Target, a bacterial peptidase M15A C-terminal domain-containing protein (possibly a single domain of it): MQKRFVDVLQAIRTEFGKPMTISSGYRDPTHSAERGKSNPGAHTYGCAADIAVSGGDAMRIIFLAYKHGIRRIGVSQKGSGRFLHLDMAEQHGFPSPALWSY

Starting binder, a nanobody: EVQLVESGGGVVQPGGSLRLSCAASGFTVGTSYMYWYRQAAGIERELIASIYPGGSTDYVDSVKGRFTISRDNSENTMYLQMNSLRAEDTGLYYCAKNMDLPGIKILPGFKDFAVWGQGTLVTVSS

Co-folded model of the target and the binder:
Amino acid sequence: MQKRFVDVLQAIRTEFGKPMTISSGYRDPTHSAERGKSNPGAHTYGCAADIAVSGGDAMRIIFLAYKHGIRRIGVSQKGSGRFLHLDMAEQHGFPSPALWSY
Amino acid sequence: EVQLVESGGGVVQPGGSLRLSCAASGFTVGTSYMYWYRQAAGIERELIASIYPGGSTDYVDSVKGRFTISRDNSENTMYLQMNSLRAEDTGLYYCAKNMDLPGIKILPGFKDFAVWGQGTLVTVSS
Repeated sequence: MQKRFVDVLQAIRTEFGKPMTISSGYRDPTHSAERGKSNPGAHTYGCAADIAVSGGDAMRIIFLAYKHGIRRIGVSQKGSGRFLHLDMAEQHGFPSPALWSY
Repeated sequence: EVQLVESGGGVVQPGGSLRLSCAASGFTVGTSYMYWYRQAAGIERELIASIYPGGSTDYVDSVKGRFTISRDNSENTMYLQMNSLRAEDTGLYYCAKNMDLPGIKILPGFKDFAVWGQGTLVTVSS
């Protein structure tokens, strides 16, 4: 895990002022291992995290993420298991800035 | 400083047994989410066993019934007892724990936020 990305996560958490839970965007990434890298594209570089959060708190974390230099955000705010994906994978050739939905 | 040191790997015949140890320092094993992973040549690391702070355990199907994860809190050490070893169990075995990040909870088995040992090699061959 890249130190710069972990420092950004910690800065977001500190300003957010509530506990943050790091999760997978789905419960078992190895369960989809035949598909290989379904969620792991940016995760393989140690600069990505999925945060289990919803509603108004998700809005706050989007704002705080951008404030602290995150430019790539994935949104899953429909149904159960809601989360935000944050990464710094632009240095590995991923499109930036980027906002997408799952 | 957090350190994990695996030991107990070696060469064993099919059907044999090995016991791996993971000596921990810089944190308490008994209150941590801890894991065993393995990596065969040319394959990504695979989670194979988990032990949770409450003592409950979880295993992938390919090792269930053959491998047992355990810990000894007085020795601050985690173990993997491997029985009925097969050729496909050959690989580098790692112990791991979740990073300690204040105010951030890391769910079990999320390897991107794991702290790793150096690995111990297990070779199952005749």

The site centers on a target strand, Met20 to Ile22, with the adjoining Ser23 and Ser24 and the helical residues Leu9, Gln10 and Arg13. The nanobody's CDR3 loop pairs with this strand through backbone hydrogen bonds from Gly103, Lys105 and Leu107, while its Ile104 and Phe113 rest on a largely nonpolar surface around target Leu9 and Ile22. Numbering is sequential along each chain and follows no antibody scheme.

All structures and changes in binding described here are computed, not measured. Each candidate is made from, and compared with, the best design so far, called the baseline.

In the starting binder, Leu107 to Tyr is predicted to reduce binding. Leu107 lies against target Thr21 and Ser23, and its backbone bonds to that of Ile22. The larger, stiffer ring may fit poorly there, but the candidate cannot be placed reliably on the target, so its contacts are unknown.

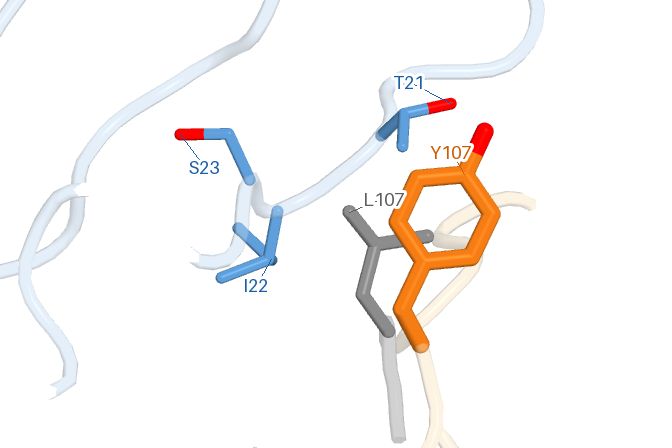
Leu107 to Tyr, with the old side chain in gray, the new one in orange, and target Thr21, Ile22 and Ser23 in blue. Dashes in these pictures mark polar contacts in a single prediction; a bond that most other predictions lack is treated as absent in the text.

When Leu101 to Ser is modeled, the complex with the target is destabilized. Leu101 only grazes target Val6 and Gln10, yet with serine the binding geometry becomes uncertain. The leucine may provide some nonpolar cover or support the shape of the loop.

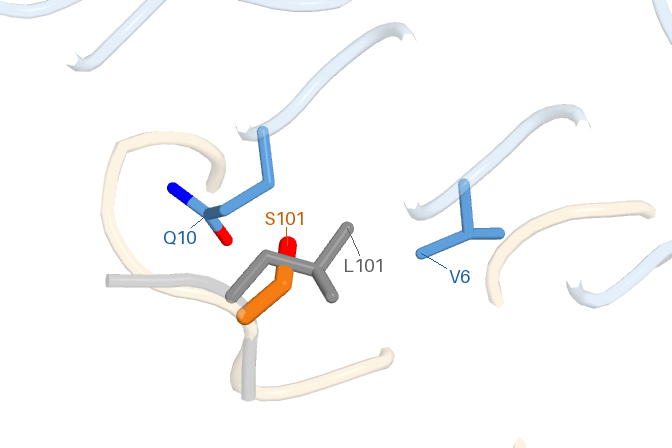
Leu101 to Ser, overlaid on the baseline pose, beside target Val6 and Gln10.

For Phe113 to Arg, the prediction is weaker binding. The phenyl ring sits among target Met1, Leu9, Ile22 and Ala49, all nonpolar. No dependable arrangement emerges for arginine, whose charge would probably be costly to bury in that patch.

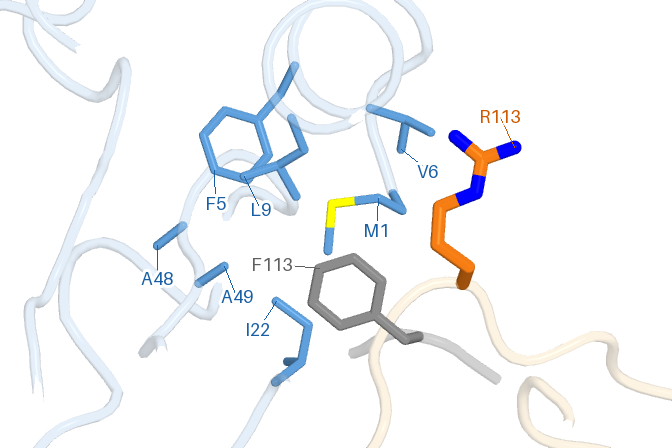
Phe113 to Arg, overlaid on the baseline pose, among target residues including Met1, Leu9, Ile22 and Ala49.

In this binder, Leu101 to Ile lowers predicted binding. The substitution keeps the size and nonpolar character of the side chain near target Val6 and Gln10 but moves its branch next to the backbone. The candidate's placement is uncertain, and the faint original contacts do not explain the loss.

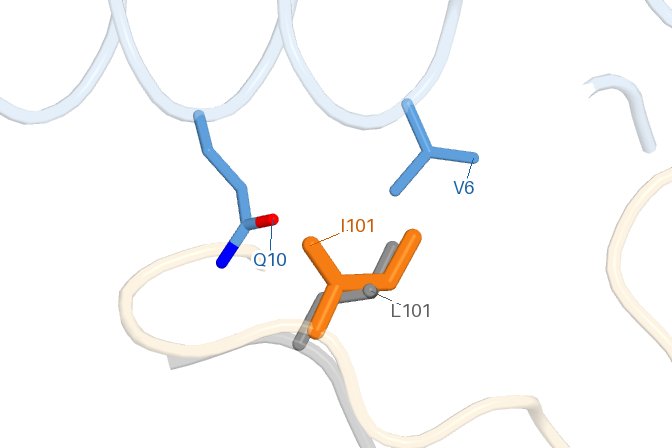
Leu101 to Ile beside target Val6 and Gln10.

Modeling Phe113 to Ser gives a less stable complex. Serine is too short to replace the ring against target Met1, Leu9, Ile22 and Ala49. Its own contacts are unresolved, but together with the arginine result it suggests that this patch needs nonpolar bulk.

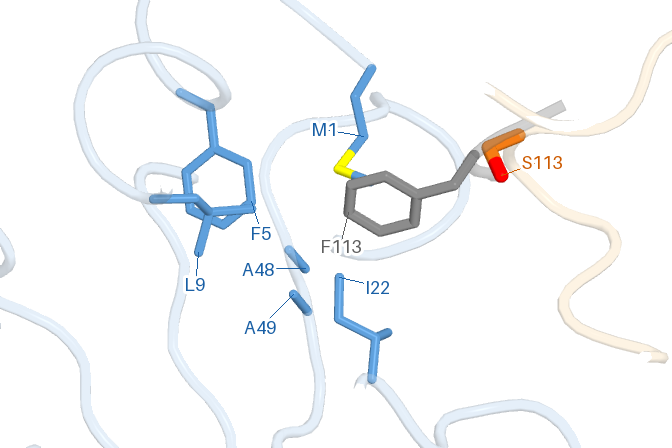
Phe113 to Ser with target Met1, Phe5, Leu9, Ile22, Ala48 and Ala49.

For Leu101 to Thr, Pro102 to Asp, Ile104 to Val and Leu107 to Ser together, the prediction is reduced binding. In the baseline, the Pro102 backbone bonds to target Gln10, and Ile104 nestles among target Leu9, Gln10, Arg13, Met20 and Ile22. Trimming three nonpolar side chains and removing proline's rigidity could loosen the loop, but the new geometry is unreliable and no single substitution can be blamed.

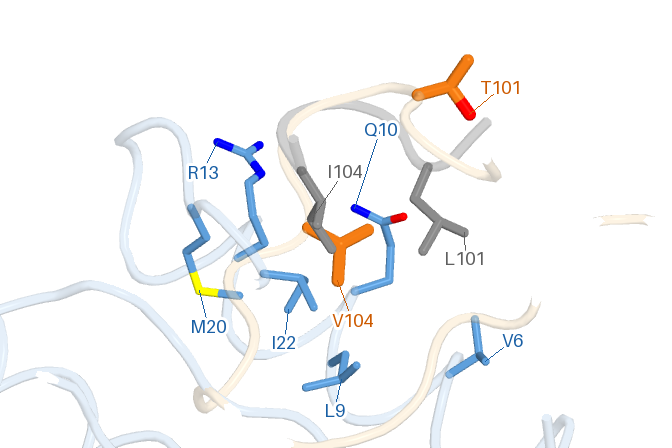
Ile104 to Val and Leu101 to Thr, overlaid on the baseline pose, with target Val6, Leu9, Gln10, Arg13, Met20 and Ile22.

In this binder, Gly103 to Arg is expected to weaken binding. Gly103 pairs with the backbone of target Met20, whereas the candidate has no well-defined position. Arginine may disfavor a backbone shape that glycine allows, or bring its positive charge too near target Arg13.

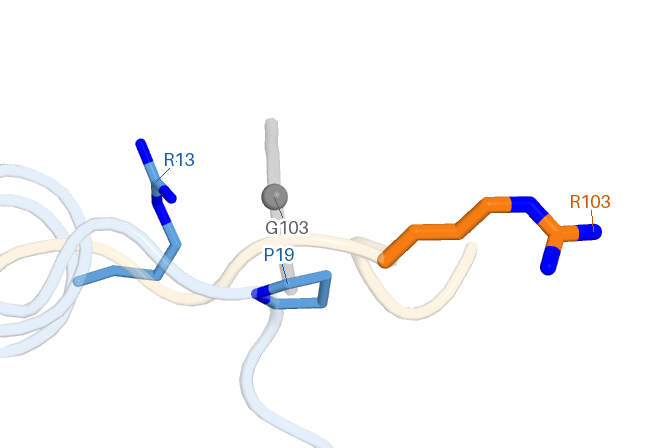
Gly103 to Arg, overlaid on the baseline pose, near target Arg13 and Pro19.

When Ala114 to Leu is modeled, the complex is stabilized. Neither residue makes a consistent contact with the target, so the interface does not explain the gain; an effect on the loop next to binder Phe113 is one possibility. This candidate becomes the baseline.

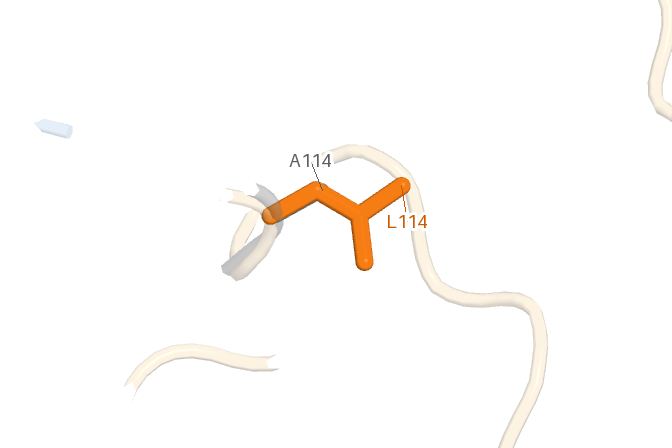
Ala114 to Leu, with no target residue close enough to be drawn.

For Thr57 to Ile, Asp100 to Glu, Leu107 to Arg and Leu114 back to Ala, the prediction is weaker binding. Of the replaced residues, only Leu107 steadily engages the target, along Thr21 to Ser23, and the new contacts cannot be established. Changing that residue or undoing the gain at position 114 could contribute, but the four effects cannot be separated.

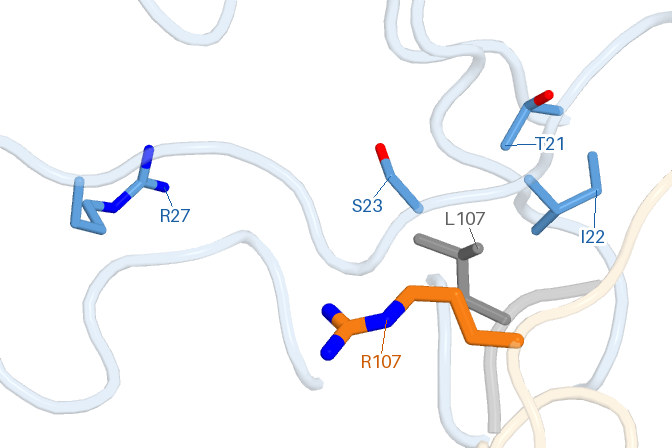
Leu107 to Arg with target Thr21, Ile22, Ser23 and Arg27.

In the same baseline, Ser56 to Arg, Thr57 to Ile, Leu107 to Gly and Leu114 to Ala leave predicted binding about the same. Gly107 only brushes target Ile22, giving up the backbone bond and leucine's contacts with Thr21 and Ser23. The other positions have no lasting target contact before or after. The contacts do not explain why the loss is tolerated, and the baseline is retained.

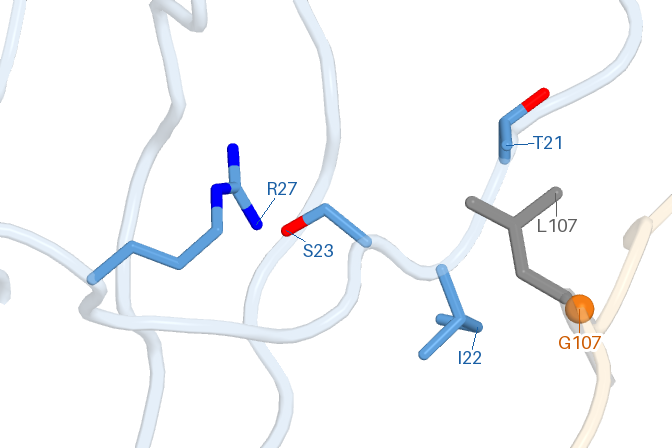
Leu107 to Gly with target Thr21, Ile22, Ser23 and Arg27.

Modeling Phe110 to Asn gives a more stable complex. In the baseline, the ring leans on target Ser23 and Ser24; asparagine instead forms a hydrogen bond to the Ser23 backbone. A compact amide plausibly suits this polar loop better than a large hydrophobic ring. Asn110 is carried forward alongside Leu114.

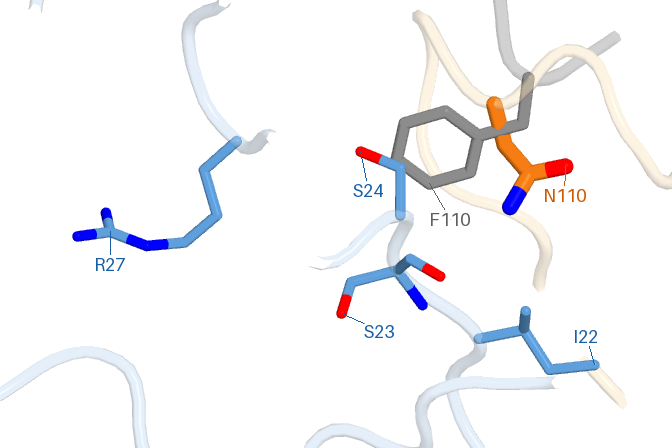
Phe110 to Asn with target Ile22, Ser23, Ser24 and Arg27.

For Thr57 to Ile, Lys105 to Glu, Leu107 to Gly and Asn110 to Tyr, the prediction is a large loss of binding. Tyr110 keeps the bond to target Ser23, adds one to Asp50 and lies along Ile22 to Ser24. Glu105 preserves the strand pairing and gains contact with target Thr21, while position 57 stays out of the interface. Gly107 keeps its backbone bond but loses target Thr21 and Ser23, and binder Met99 loses target Met1. These losses or the charge reversal at position 105 may outweigh the added contacts, though the cause is not isolated.

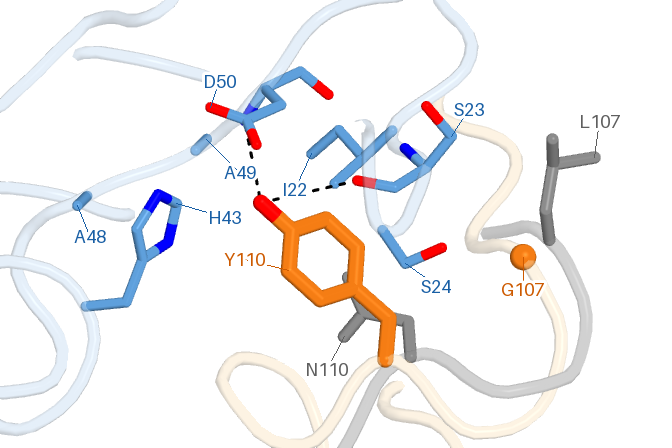
Asn110 to Tyr and Leu107 to Gly with target residues including Ile22, Ser23, Ser24 and Asp50.

In the binder now carrying Asn110 and Leu114, Leu101 to Ile makes little difference to predicted binding. Isoleucine sits more fully against target Val6 and Gln10 than leucine does, without evident benefit, and is not kept. The same substitution is unfavorable in the starting binder, so its effect appears to depend on the rest of the loop.

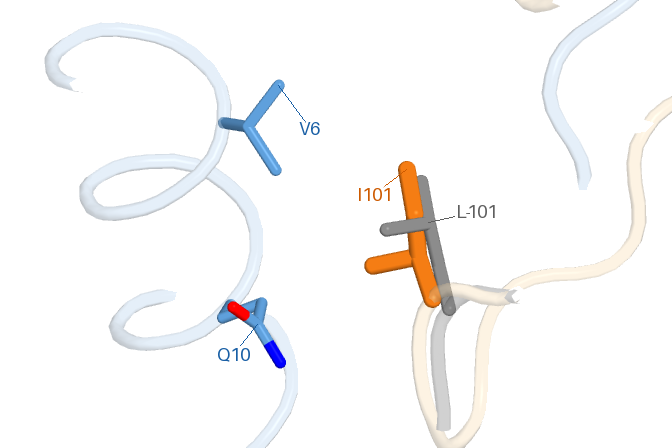
Leu101 to Ile next to target Val6 and Gln10.

When Leu101 to His is modeled, the complex is strongly destabilized. Leucine's light touch on target Val6 and Gln10 gives way to an uncertain placement of the binder. As with serine, a more polar side chain may suit this position poorly, although such slight contacts do not account for the size of the loss.

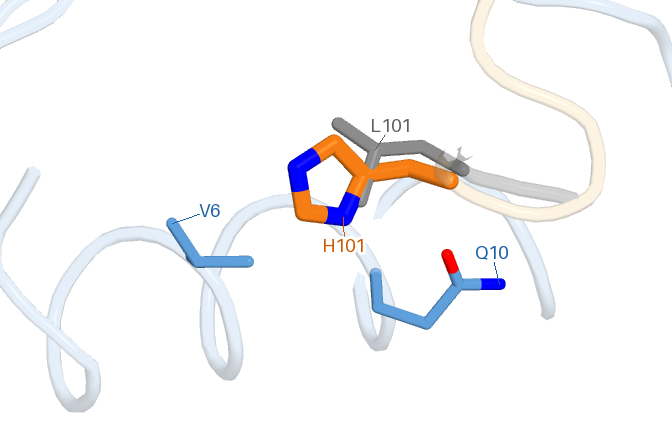
Leu101 to His beside target Val6 and Gln10.

For Leu101 to Tyr, Pro102 to His, Gly103 to Phe and Phe113 to Ile, the prediction is much weaker binding. Three bulky rings enter the segment whose backbone bonds to target Gln10 and Met20, while the side chain facing target Leu9 and Ile22 shrinks. Crowding in one place and underfilling in the other are plausible, but there is no trustworthy structure to distinguish them.

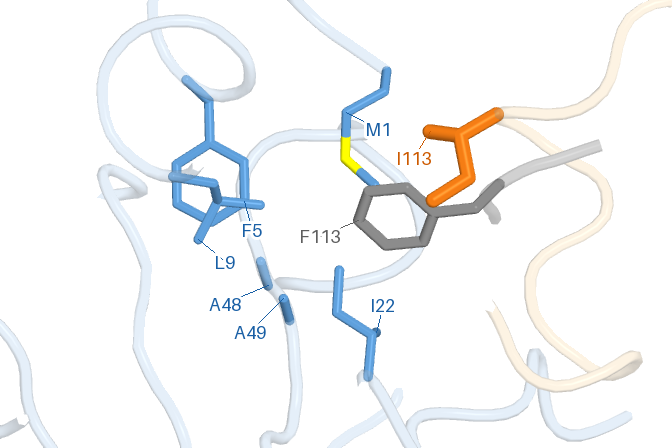
Phe113 to Ile with target Met1, Phe5, Leu9, Ile22, Ala48 and Ala49.

In this binder, Ser56 to Lys, Lys105 to Tyr, Leu107 to Arg and Asp112 to Tyr together boost predicted binding. Tyr105 retains the backbone bonds to target Met20 and Ile22 and adds contact with Thr21. Arg107 still bonds to target Ile22 and rests against Ser23, though no longer against Thr21. Tyr112 trades aspartate's hydrogen bond to target His43 for close contact with His43 and Thr44, and position 56 remains uninvolved. The tyrosines may help by covering more surface while the strand pairing stays intact, but the gain belongs to the set, and all four substitutions enter the baseline.

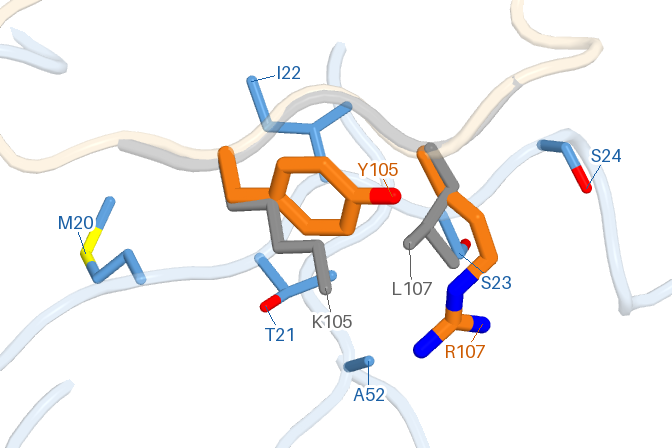
Leu107 to Arg and Lys105 to Tyr with target Met20 to Ser24 and Ala52.

Modeling Ile104 to Phe, Gly109 to His, Lys111 to Asp and Phe113 to Ile gives a far less stable complex. In the baseline, Gly109 skims target Ser24, and Lys111 lies near the like-charged target Arg35. Aspartate could in principle relieve that repulsion, but the candidate also reshapes both side chains that meet target Leu9 and Ile22. A poorer nonpolar fit is a reasonable inference, although the new contacts are undetermined and no substitution is tested alone.

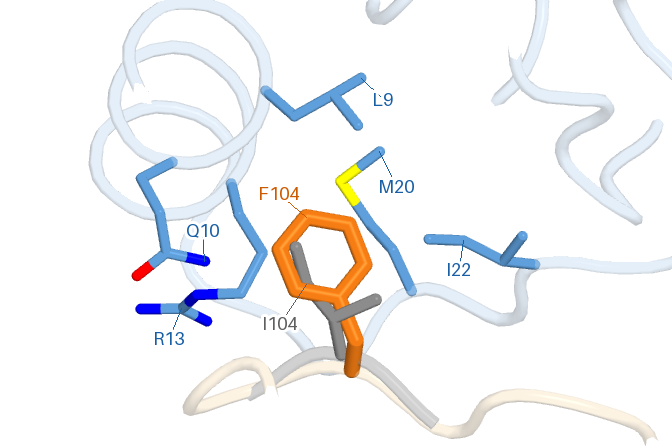
Ile104 to Phe with target Leu9, Gln10, Arg13, Met20 and Ile22.

The best design overall carries Ser56 to Lys, Lys105 to Tyr, Leu107 to Arg, Phe110 to Asn, Asp112 to Tyr and Ala114 to Leu. It is predicted to bind far better than the starting nanobody, with moderate confidence in the modeled interface.

Final sequence: EVQLVESGGGVVQPGGSLRLSCAASGFTVGTSYMYWYRQAAGIERELIASIYPGGKTDYVDSVKGRFTISRDNSENTMYLQMNSLRAEDTGLYYCAKNMDLPGIYIRPGNKYFLVWGQGTLVTVSS

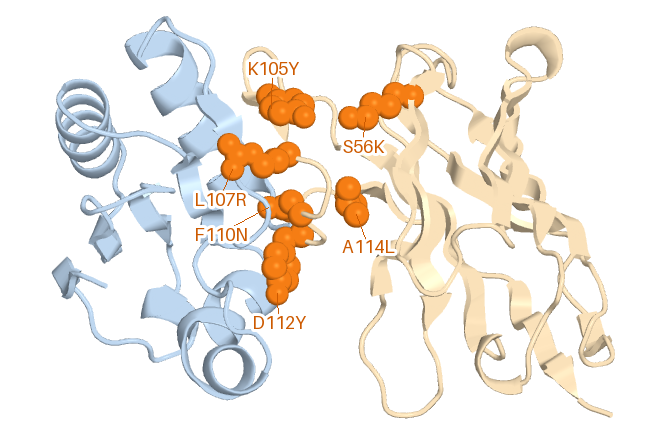
The whole final complex, with the target in pale blue, the binder in pale orange and the side chains that differ from the start as orange spheres.

The predictions favor a CDR3 that pairs with target Met20 and Ile22 through the backbone of binder positions 103, 105 and 107, and that covers the neighboring nonpolar surface with Ile104 and Phe113. Binder Met99 against target Met1, and the backbone bond from binder Pro102 to target Gln10, support this core. In the final model, framework Glu44 also forms a salt bridge with target Arg35.

Around the core, the predictions favor a small polar asparagine at binder position 110, facing the target Ser23 backbone, and leucine at 114 for reasons the contacts do not reveal. Tyrosines at 105 and 112, against target Thr21 and against His43 and Thr44, are favored as a group with Arg107 and Lys56. Position 107 accepts quite different residues in some combinations, though tyrosine alone is unfavorable there.

The predictions disfavor charged or small polar residues at binder position 113, arginine in place of Gly103, and serine or histidine in place of Leu101. Every candidate that alters Ile104 or Phe113 fares worse, although Ile104 is only changed in combination. Added contacts do not by themselves improve predicted binding, so they are best sought with the strand pairing and nonpolar core preserved.